# Nanobody interface with a Cucumis protease inhibitor

The nanobody covers a largely hydrophobic surface on a protease inhibitor protein from Cucumis. The surface consists of a loop carrying a phenylalanine between two valines, the helical segments on either side of it, and a stretch near the C-terminus.

Target sequence: MAEESAQRKTRWPELVFVNFCTAARIIEKENPDVKAIKILVDSPRIQNFDISRVWVDCNIEERVVKVPSVG

Starting nanobody (VHH) sequence: EVQLVESGGGLVQPGGSLRLSCAASGFTVYDYTLSWVRQAPGKGLEWVAVIILGIDIADYVDSVKGRFTISRDNAKKSLYLQMNSLRAEDTAVYYCARVDVDEDGDDGGFTLVRGQGTLVTVSS

Predicted complex (target, then binder):
């Protein structure tokens, strides 16, 4: 049932400094169970844990400024 | 000791080309996300291009897409920026940078390790 999702990647340190569109494509290709969601760094967000969500903290130029991770 | 040394800058006319090189020492180039950033006179740093660690995927600021190409050669410990169709607004000091992610931090922050830069002047 879940053998394709076992050991799914949950953290992308290699994508820091990458544009959001490129980062999102890589994240969702490498973990098809998540959605990469662009968010401005330091902005408020829902605080719950969500295994299907990857917050992608970007600056105003849409460059990734923190390690994207599931949560 | 980690060092990055940029070279290849100079004076060039609009429409011309330059190839920048970055000699890296003290680390394995393929193991890091690497970038070129630039600083125009009197301005802050601008991200120009990035090449992602471990893969041959690159990305660029919109103003240079189709004109600039980032590449690396792990055997030569070098990062390159091929700059074609240069414009006056490309005038800047160009820096090679290594993206250092805080693997132990809880917020996933990063720093840039960069060299001293190489000046590119695009003028008639």
């Amino acid at each position: 049932m879940a053998e394709e999702s076992a050991q799914r990647k949950t953290r992308w340190p290699e994508l820091v400094f990458v544009n959001f569109c490129t980062a999102a494509r890589i994240i969702e290709k490498e973990n098809p169970d998540v959605k990469a969601i662009k968010i401005l760094v330091d902005s408020p967000r829902i605080q719950n844990f969500d295994i299907s969500r990857v917050w992608v903290d970007c600056n105003i130029e849409e460059r990734v400024v923190k390690v994207p991770s599931v949560g | 000791e980690v060092q990055l040394v940029e070279s290849g800058g100079g004076l060039v006319q609009p429409g011309g080309s330059l190839r920048l090189s970055c000699a890296a020492s003290g680390f394995t180039v393929y193991d890091y996300t690497l970038s070129w950033v630039r600083q125009a006179p009197g301005k802050g740093l601008e991200w120009v291009a990035v090449i992602i660690l471990g893969i041959d995927i690159a990305d660029y600021v919109d103003s240079v897409k189709g004109r600039f190409t980032i590449s690396r050669d792990n055997a030569k410990k070098s990062l390159y920026l091929q700059m074609n169709s240069l414009r006056a607004e490309d005038t800047a000091v160009y820096y090679c940078a290594r993206v250092d992610v805080d693997e132990d931090g809880d917020d996933g922050g990063f720093t840039l390790v960069r060299g001293q830069g190489t000046l590119v002047t695009v003028s008639s």

Numbering is sequential along each chain and follows no antibody scheme. All structures and binding effects here are computed, and only experiments could confirm them. Each mutant is made from, and compared with, the working design, meaning the best design so far.

## CDR2, CDR3 and CDR1 around the target loop

The first mutant changes isoleucine 55 to lysine in CDR2, where the isoleucine has no steady contact with the target. Predicted binding is unchanged, and Ile55 stays. The lysine lies against target Glu14 and Ile26 and forms salt bridges with Glu14 and Glu30. These gains may be offset by the like charge of nearby target Lys9 and by a lost hydrogen bond from binder Trp47 to the backbone of target Phe17.

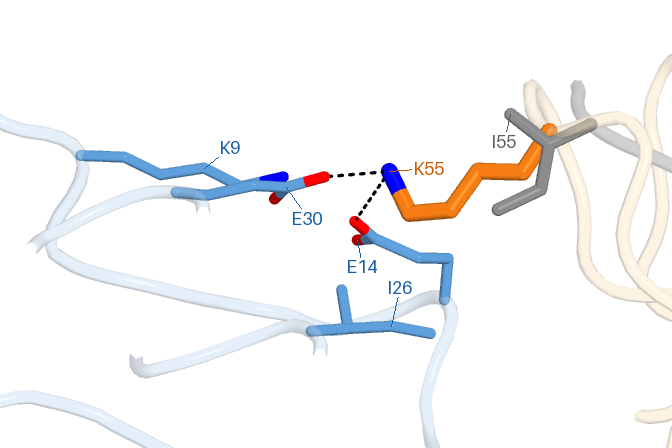
Isoleucine 55 to lysine, with the old side chain gray, the new one orange, and target Lys9, Glu14, Ile26 and Glu30 blue. Throughout, dashed lines are the polar contacts of just the one model drawn; only those that persist from model to model count as bonds in the text.

In CDR3, phenylalanine 110 to tyrosine adds a hydroxyl to a ring that rests on target Val16, Phe17 and Val65. The replacement is predicted to be helpful and enters the working design. Tyrosine touches the same residues, so the contacts do not explain the gain, though its hydroxyl may suit a partly exposed site.

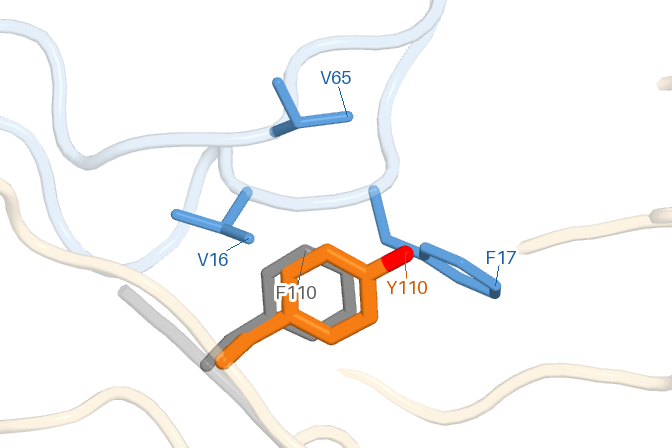
Phenylalanine 110 to tyrosine, with target Val16, Phe17 and Val65.

Leucine 34 to methionine alters a CDR1 residue that makes no lasting contact with the target. This mutant ranks higher, and Met34 is carried forward. Methionine makes no such contact either, so any effect is presumably indirect, perhaps through packing within the nanobody.

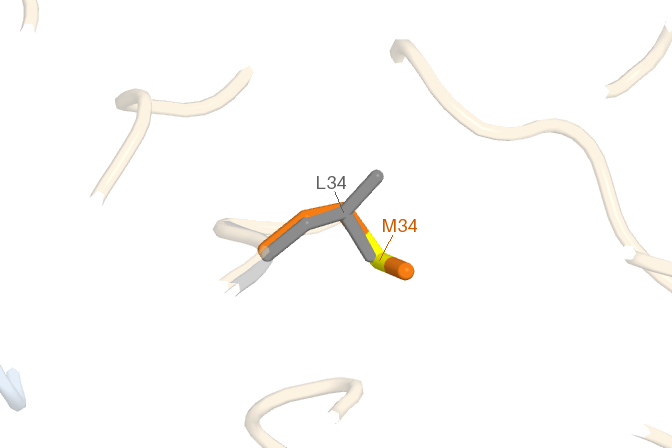
Leucine 34 to methionine, with no target residue close enough to draw.

Aspartate 107 to leucine removes a CDR3 charge that forms a salt bridge with target Lys66. The change is predicted to be harmless but brings no gain, so Asp107 stays. Leucine only grazes Lys66, which suggests that the salt bridge contributes little, as is common for charge pairs exposed to water.

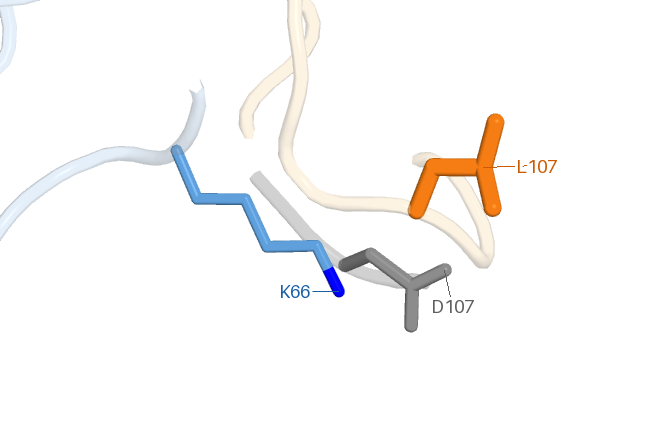
Aspartate 107 to leucine, beside target Lys66.

Isoleucine 55 to lysine is next made in the design carrying Met34 and Tyr110, where the isoleucine just brushes target Ile26. The mutant ranks about level and is not kept. Lysine again meets target Ile26 and pairs with Glu14 and Glu30 close to Lys9. Repulsion and the cost of stripping water from the charges may cancel the attraction.

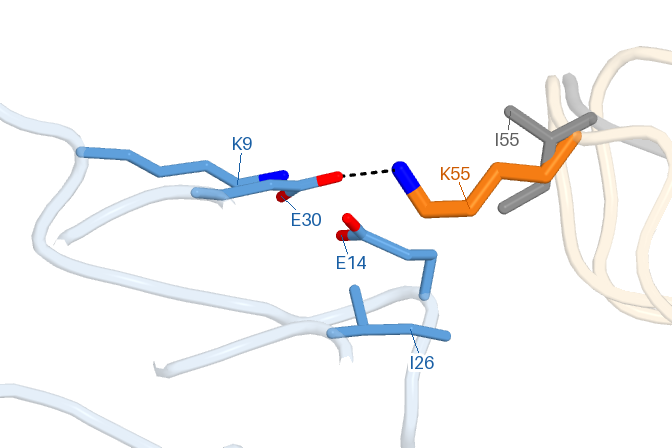
Isoleucine 55 to lysine, among target Lys9, Glu14, Ile26 and Glu30.

## Side chains facing target Glu14 and Phe17

Leucine 53 to alanine shortens a CDR2 side chain that lies against target Glu14. Predicted binding is greatly improved, and Ala53 joins the working design. Alanine hardly reaches Glu14, while binder Val101 regains a contact with target Val67 seen in the starting design. A bulky nonpolar group probably crowds the glutamate or shields it from water, and trimming it may let the nanobody seat better.

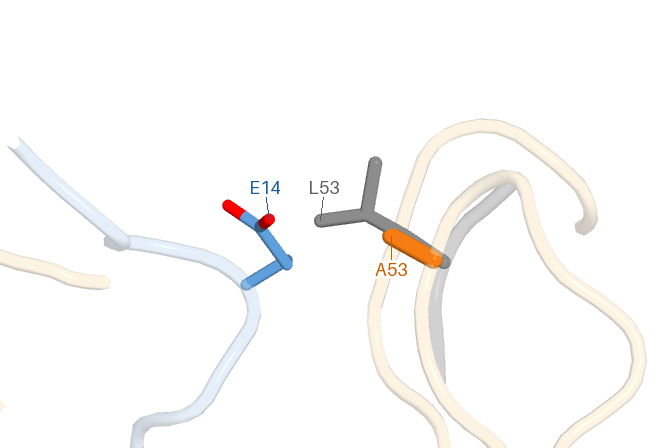
Leucine 53 to alanine, beside target Glu14.

Serine 35 to tyrosine puts a large ring in CDR1, where the small serine touches target Phe17. This is computed to be strongly unfavorable, and Ser35 stays. Tyrosine contacts target Val16 and Phe17 and hydrogen bonds to the Val16 backbone, and gains elsewhere include a salt bridge from binder Asp59 to target Arg63. However, binder Val37 loses Phe17, and binder Trp47 loses both its hydrogen bond to Phe17 and its contact with target Asn19. The ring likely takes up space that Phe17 needs.

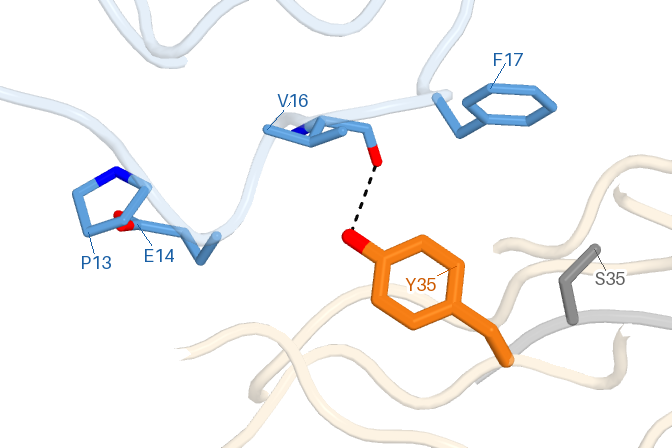
Serine 35 to tyrosine, with target Pro13, Glu14, Val16 and Phe17.

Alanine 53 to glycine removes the methyl group that skims target Glu14. Predicted binding is essentially unchanged, and the working design keeps alanine. Glycine has similarly faint contact with Glu14, so the methyl seems neither to add much nor to get in the way.

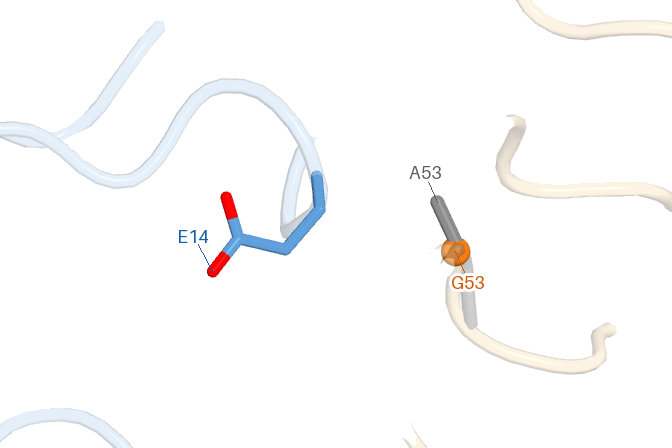
Alanine 53 to glycine, beside target Glu14.

Alanine 53 to valine places a branched side chain at the same light contact with target Glu14. The mutant ranks far lower and is set aside. Valine presses against Glu14, while binder Ile57 loses target Ile26 and binder Val99 loses target Val16. As with leucine, bulk here appears to disturb the fit elsewhere.

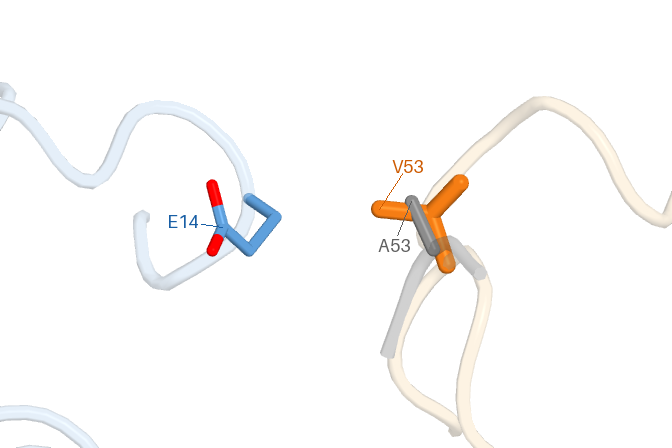
Alanine 53 to valine, beside target Glu14.

## The target's central loop and adjoining helix

Aspartate 59 to tyrosine replaces a CDR2 residue that sits against target Asn19 and hydrogen bonds to both Asn19 and Thr22. The mutant is predicted to bind far worse, so Asp59 stays. Its placement on the target is too uncertain for new contacts to be described. Plausibly, the large ring cannot reproduce the hydrogen bonds of the short carboxylate.

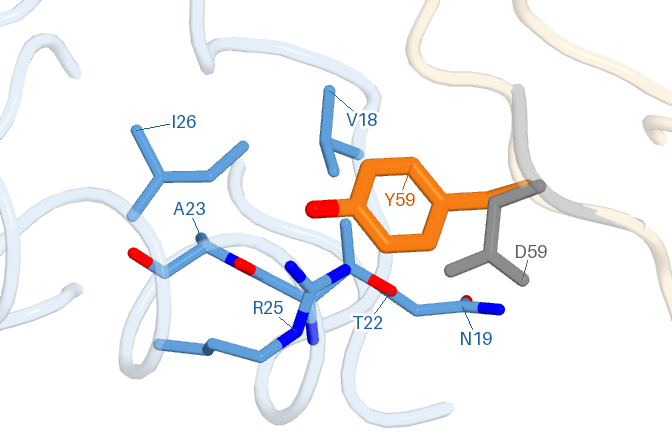
Aspartate 59 to tyrosine, laid onto the working design's pose, with target Val18, Asn19, Thr22, Ala23, Arg25 and Ile26.

Leucine 112 to valine shortens a CDR3 side chain in contact with target Phe17. Predicted binding is reduced, and leucine is retained. Valine still touches Phe17, so no lost contact accounts for the drop, but its shorter reach may give a looser fit against the ring.

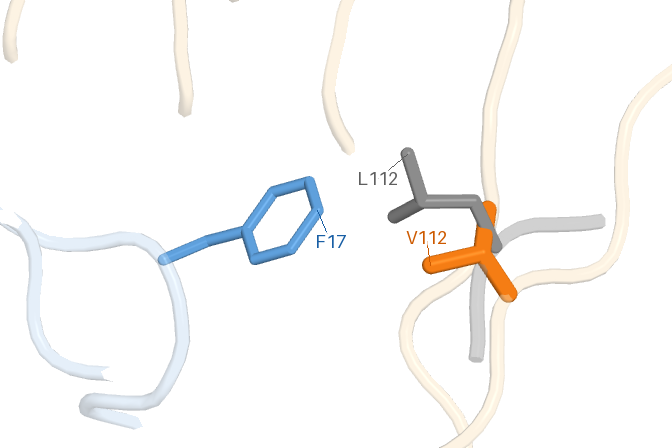
Leucine 112 to valine, beside target Phe17.

Serine 35 to methionine swaps the small neighbor of target Phe17 for a long, flexible one. The replacement is predicted to be very harmful and is dropped. Methionine touches Phe17, and binder Asp59 gains a salt bridge to target Arg63, but binder Val37 and Trp47 lose the same contacts as with tyrosine. That two such different side chains act alike points to size as the cause.

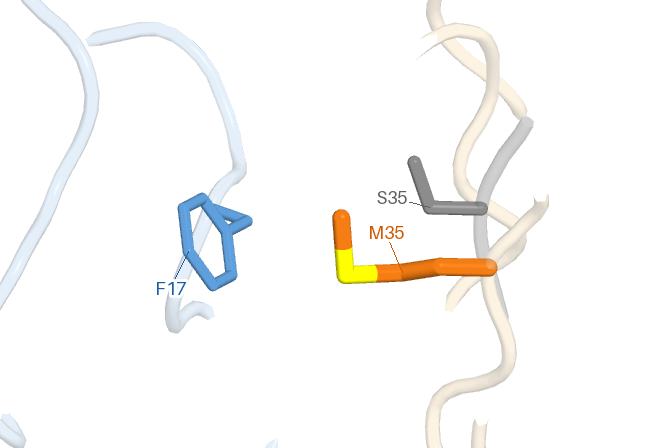
Serine 35 to methionine, beside target Phe17.

Isoleucine 55 to methionine changes the CDR2 residue that lightly brushes Ile26 on the target helix. The effect is computed to be neutral, and Ile55 remains. Methionine makes fuller contact with Ile26, but this position seems too peripheral for that to matter.

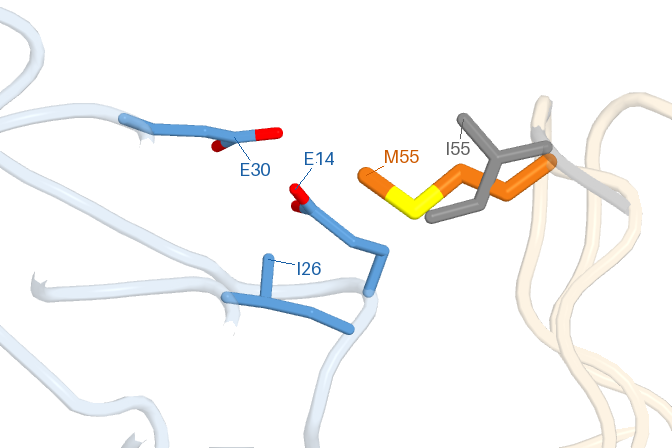
Isoleucine 55 to methionine, with target Glu14, Ile26 and Glu30.

Valine 50 to methionine lengthens a CDR2 side chain that rests on target Val18. This mutant ranks far lower, so Val50 stays. Methionine reaches both Phe17 and Val18, but binder Trp47 loses its hydrogen bond to Phe17 and its contact with target Asn19, and binder Asp59 loses its hydrogen bond to Asn19. The extra length probably pushes the target loop away from these partners.

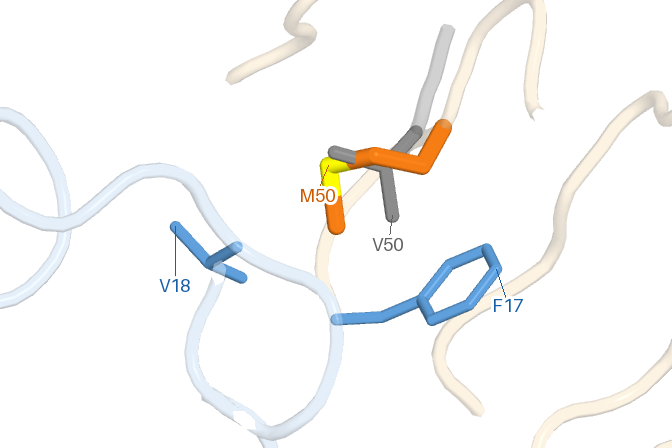
Valine 50 to methionine, with target Phe17 and Val18.

## CDR3 and the target's C-terminal stretch

Glycine 108 to asparagine adds a side chain where the binder backbone hydrogen bonds to the backbone of target Val67. Predicted binding is about the same, and glycine is kept. Asparagine has no steady contact with the target, which suggests that this hydrogen bond is dispensable.

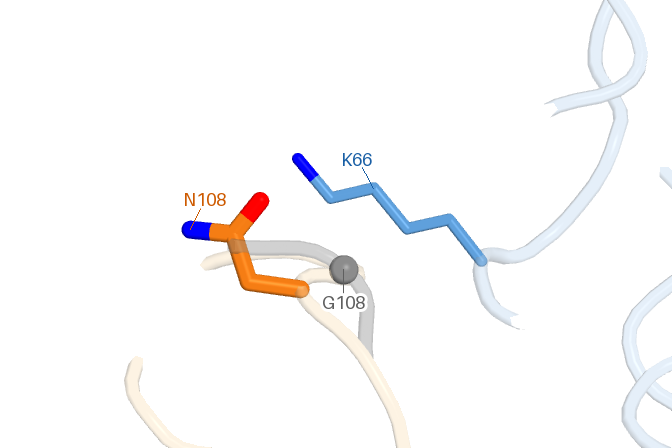
Glycine 108 to asparagine, near target Lys66.

Tyrosine 110 to leucine removes the aromatic ring that spans target Val16, Phe17 and Val65. The replacement is computed to be unfavorable, and Tyr110 stays. Leucine holds Val16 and Phe17 but misses Val65, and binder Val101 loses contact with target Pro13. A long, flat ring probably covers this patch more completely.

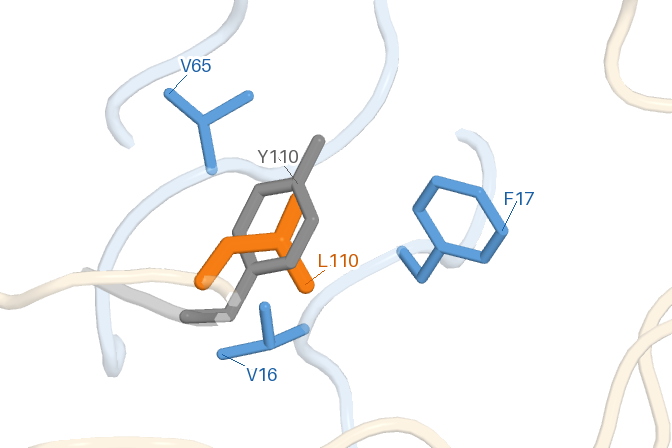
Tyrosine 110 to leucine, with target Val16, Phe17 and Val65.

## CDR2 and the target's helical segments

Alanine 53 to isoleucine enlarges the residue that only just reaches target Glu14. Predicted binding is sharply reduced, and alanine remains. Isoleucine lies against Glu14, while binder Val50 loses target Val18, and binder Trp47 loses its hydrogen bond to target Phe17 and its contact with Asn19. Together with leucine and valine, this suggests that the site has little room for a branched nonpolar group.

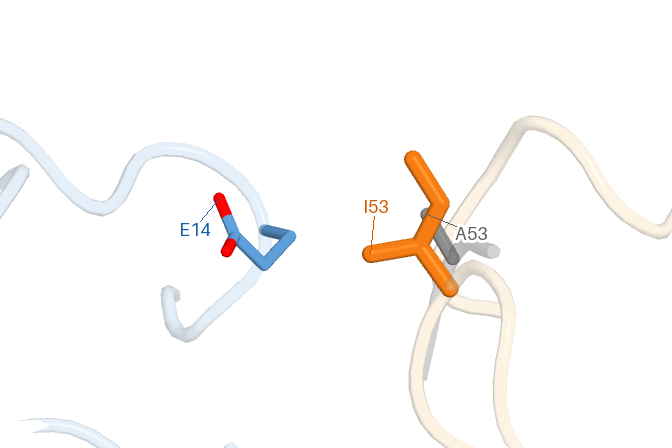
Alanine 53 to isoleucine, beside target Glu14.

Isoleucine 57 to valine takes one carbon from a side chain that leans on target Ile26. The change is predicted to be harmless, though without benefit, and is not adopted. Valine makes only glancing contact with target Thr22, Arg25 and Ile26, so tight packing seems unnecessary here.

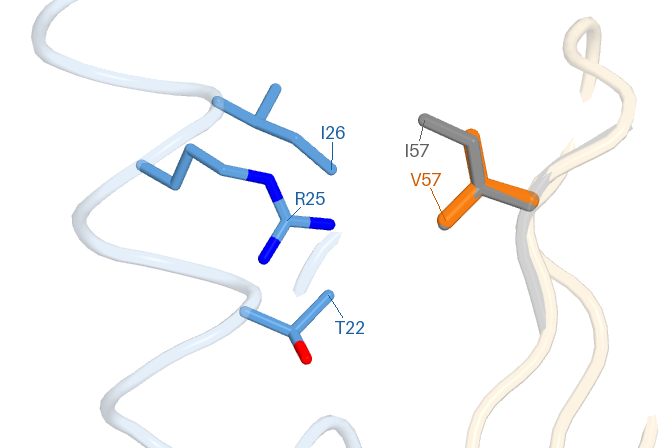
Isoleucine 57 to valine, with target Thr22, Arg25 and Ile26.

Isoleucine 57 to asparagine puts a polar amide in place of that same contact with target Ile26. The mutant is predicted to bind worse, and Ile57 stays. Asparagine grazes target Arg25 and Ile26. Since valine also loosens the contact but carries no penalty, polarity is the likelier cause.

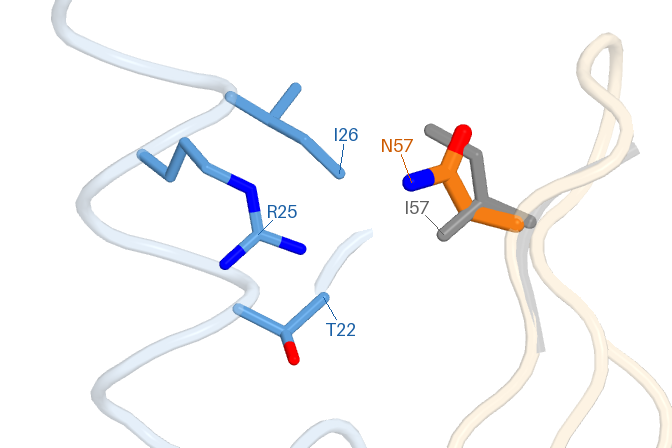
Isoleucine 57 to asparagine, with target Thr22, Arg25 and Ile26.

## The whole interface

The best design overall combines leucine 34 to methionine, leucine 53 to alanine and phenylalanine 110 to tyrosine. It ranks far higher than the starting design, and its interface is predicted with confidence.

Final sequence: EVQLVESGGGLVQPGGSLRLSCAASGFTVYDYTMSWVRQAPGKGLEWVAVIIAGIDIADYVDSVKGRFTISRDNAKKSLYLQMNSLRAEDTAVYYCARVDVDEDGDDGGYTLVRGQGTLVTVSS

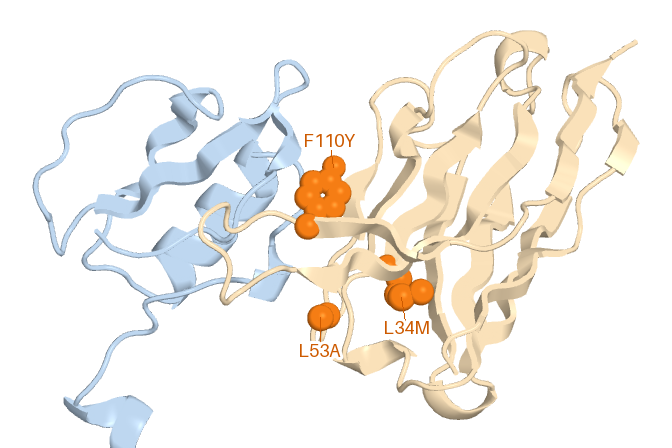
The final complex, with the target pale blue, the binder pale orange and the side chains that differ from the start as orange spheres.

The predictions favor a binder that surrounds target Phe17 without crowding it. Binder Ser35, Val37, Trp47, Val99, Tyr110 and Leu112 line that site, with small serine preferred at 35, an aromatic ring (tyrosine over phenylalanine) at 110, and leucine over valine at 112. Alongside, they favor compact valine at 50 against target Val18, aspartate at 59 for hydrogen bonds to target Asn19 and Thr22, and a nonpolar residue at 57 near target Ile26. Position 53 is best left as alanine or glycine beside target Glu14, and methionine outranks leucine at 34, away from the contact surface.

The main thing to avoid is added bulk at binder positions 35, 50, 53 and 59. At the first three, larger side chains touch the target but cost modelled contacts elsewhere. Adding salt bridges at 55, or removing the polar contacts at 107 or 108, makes little predicted difference.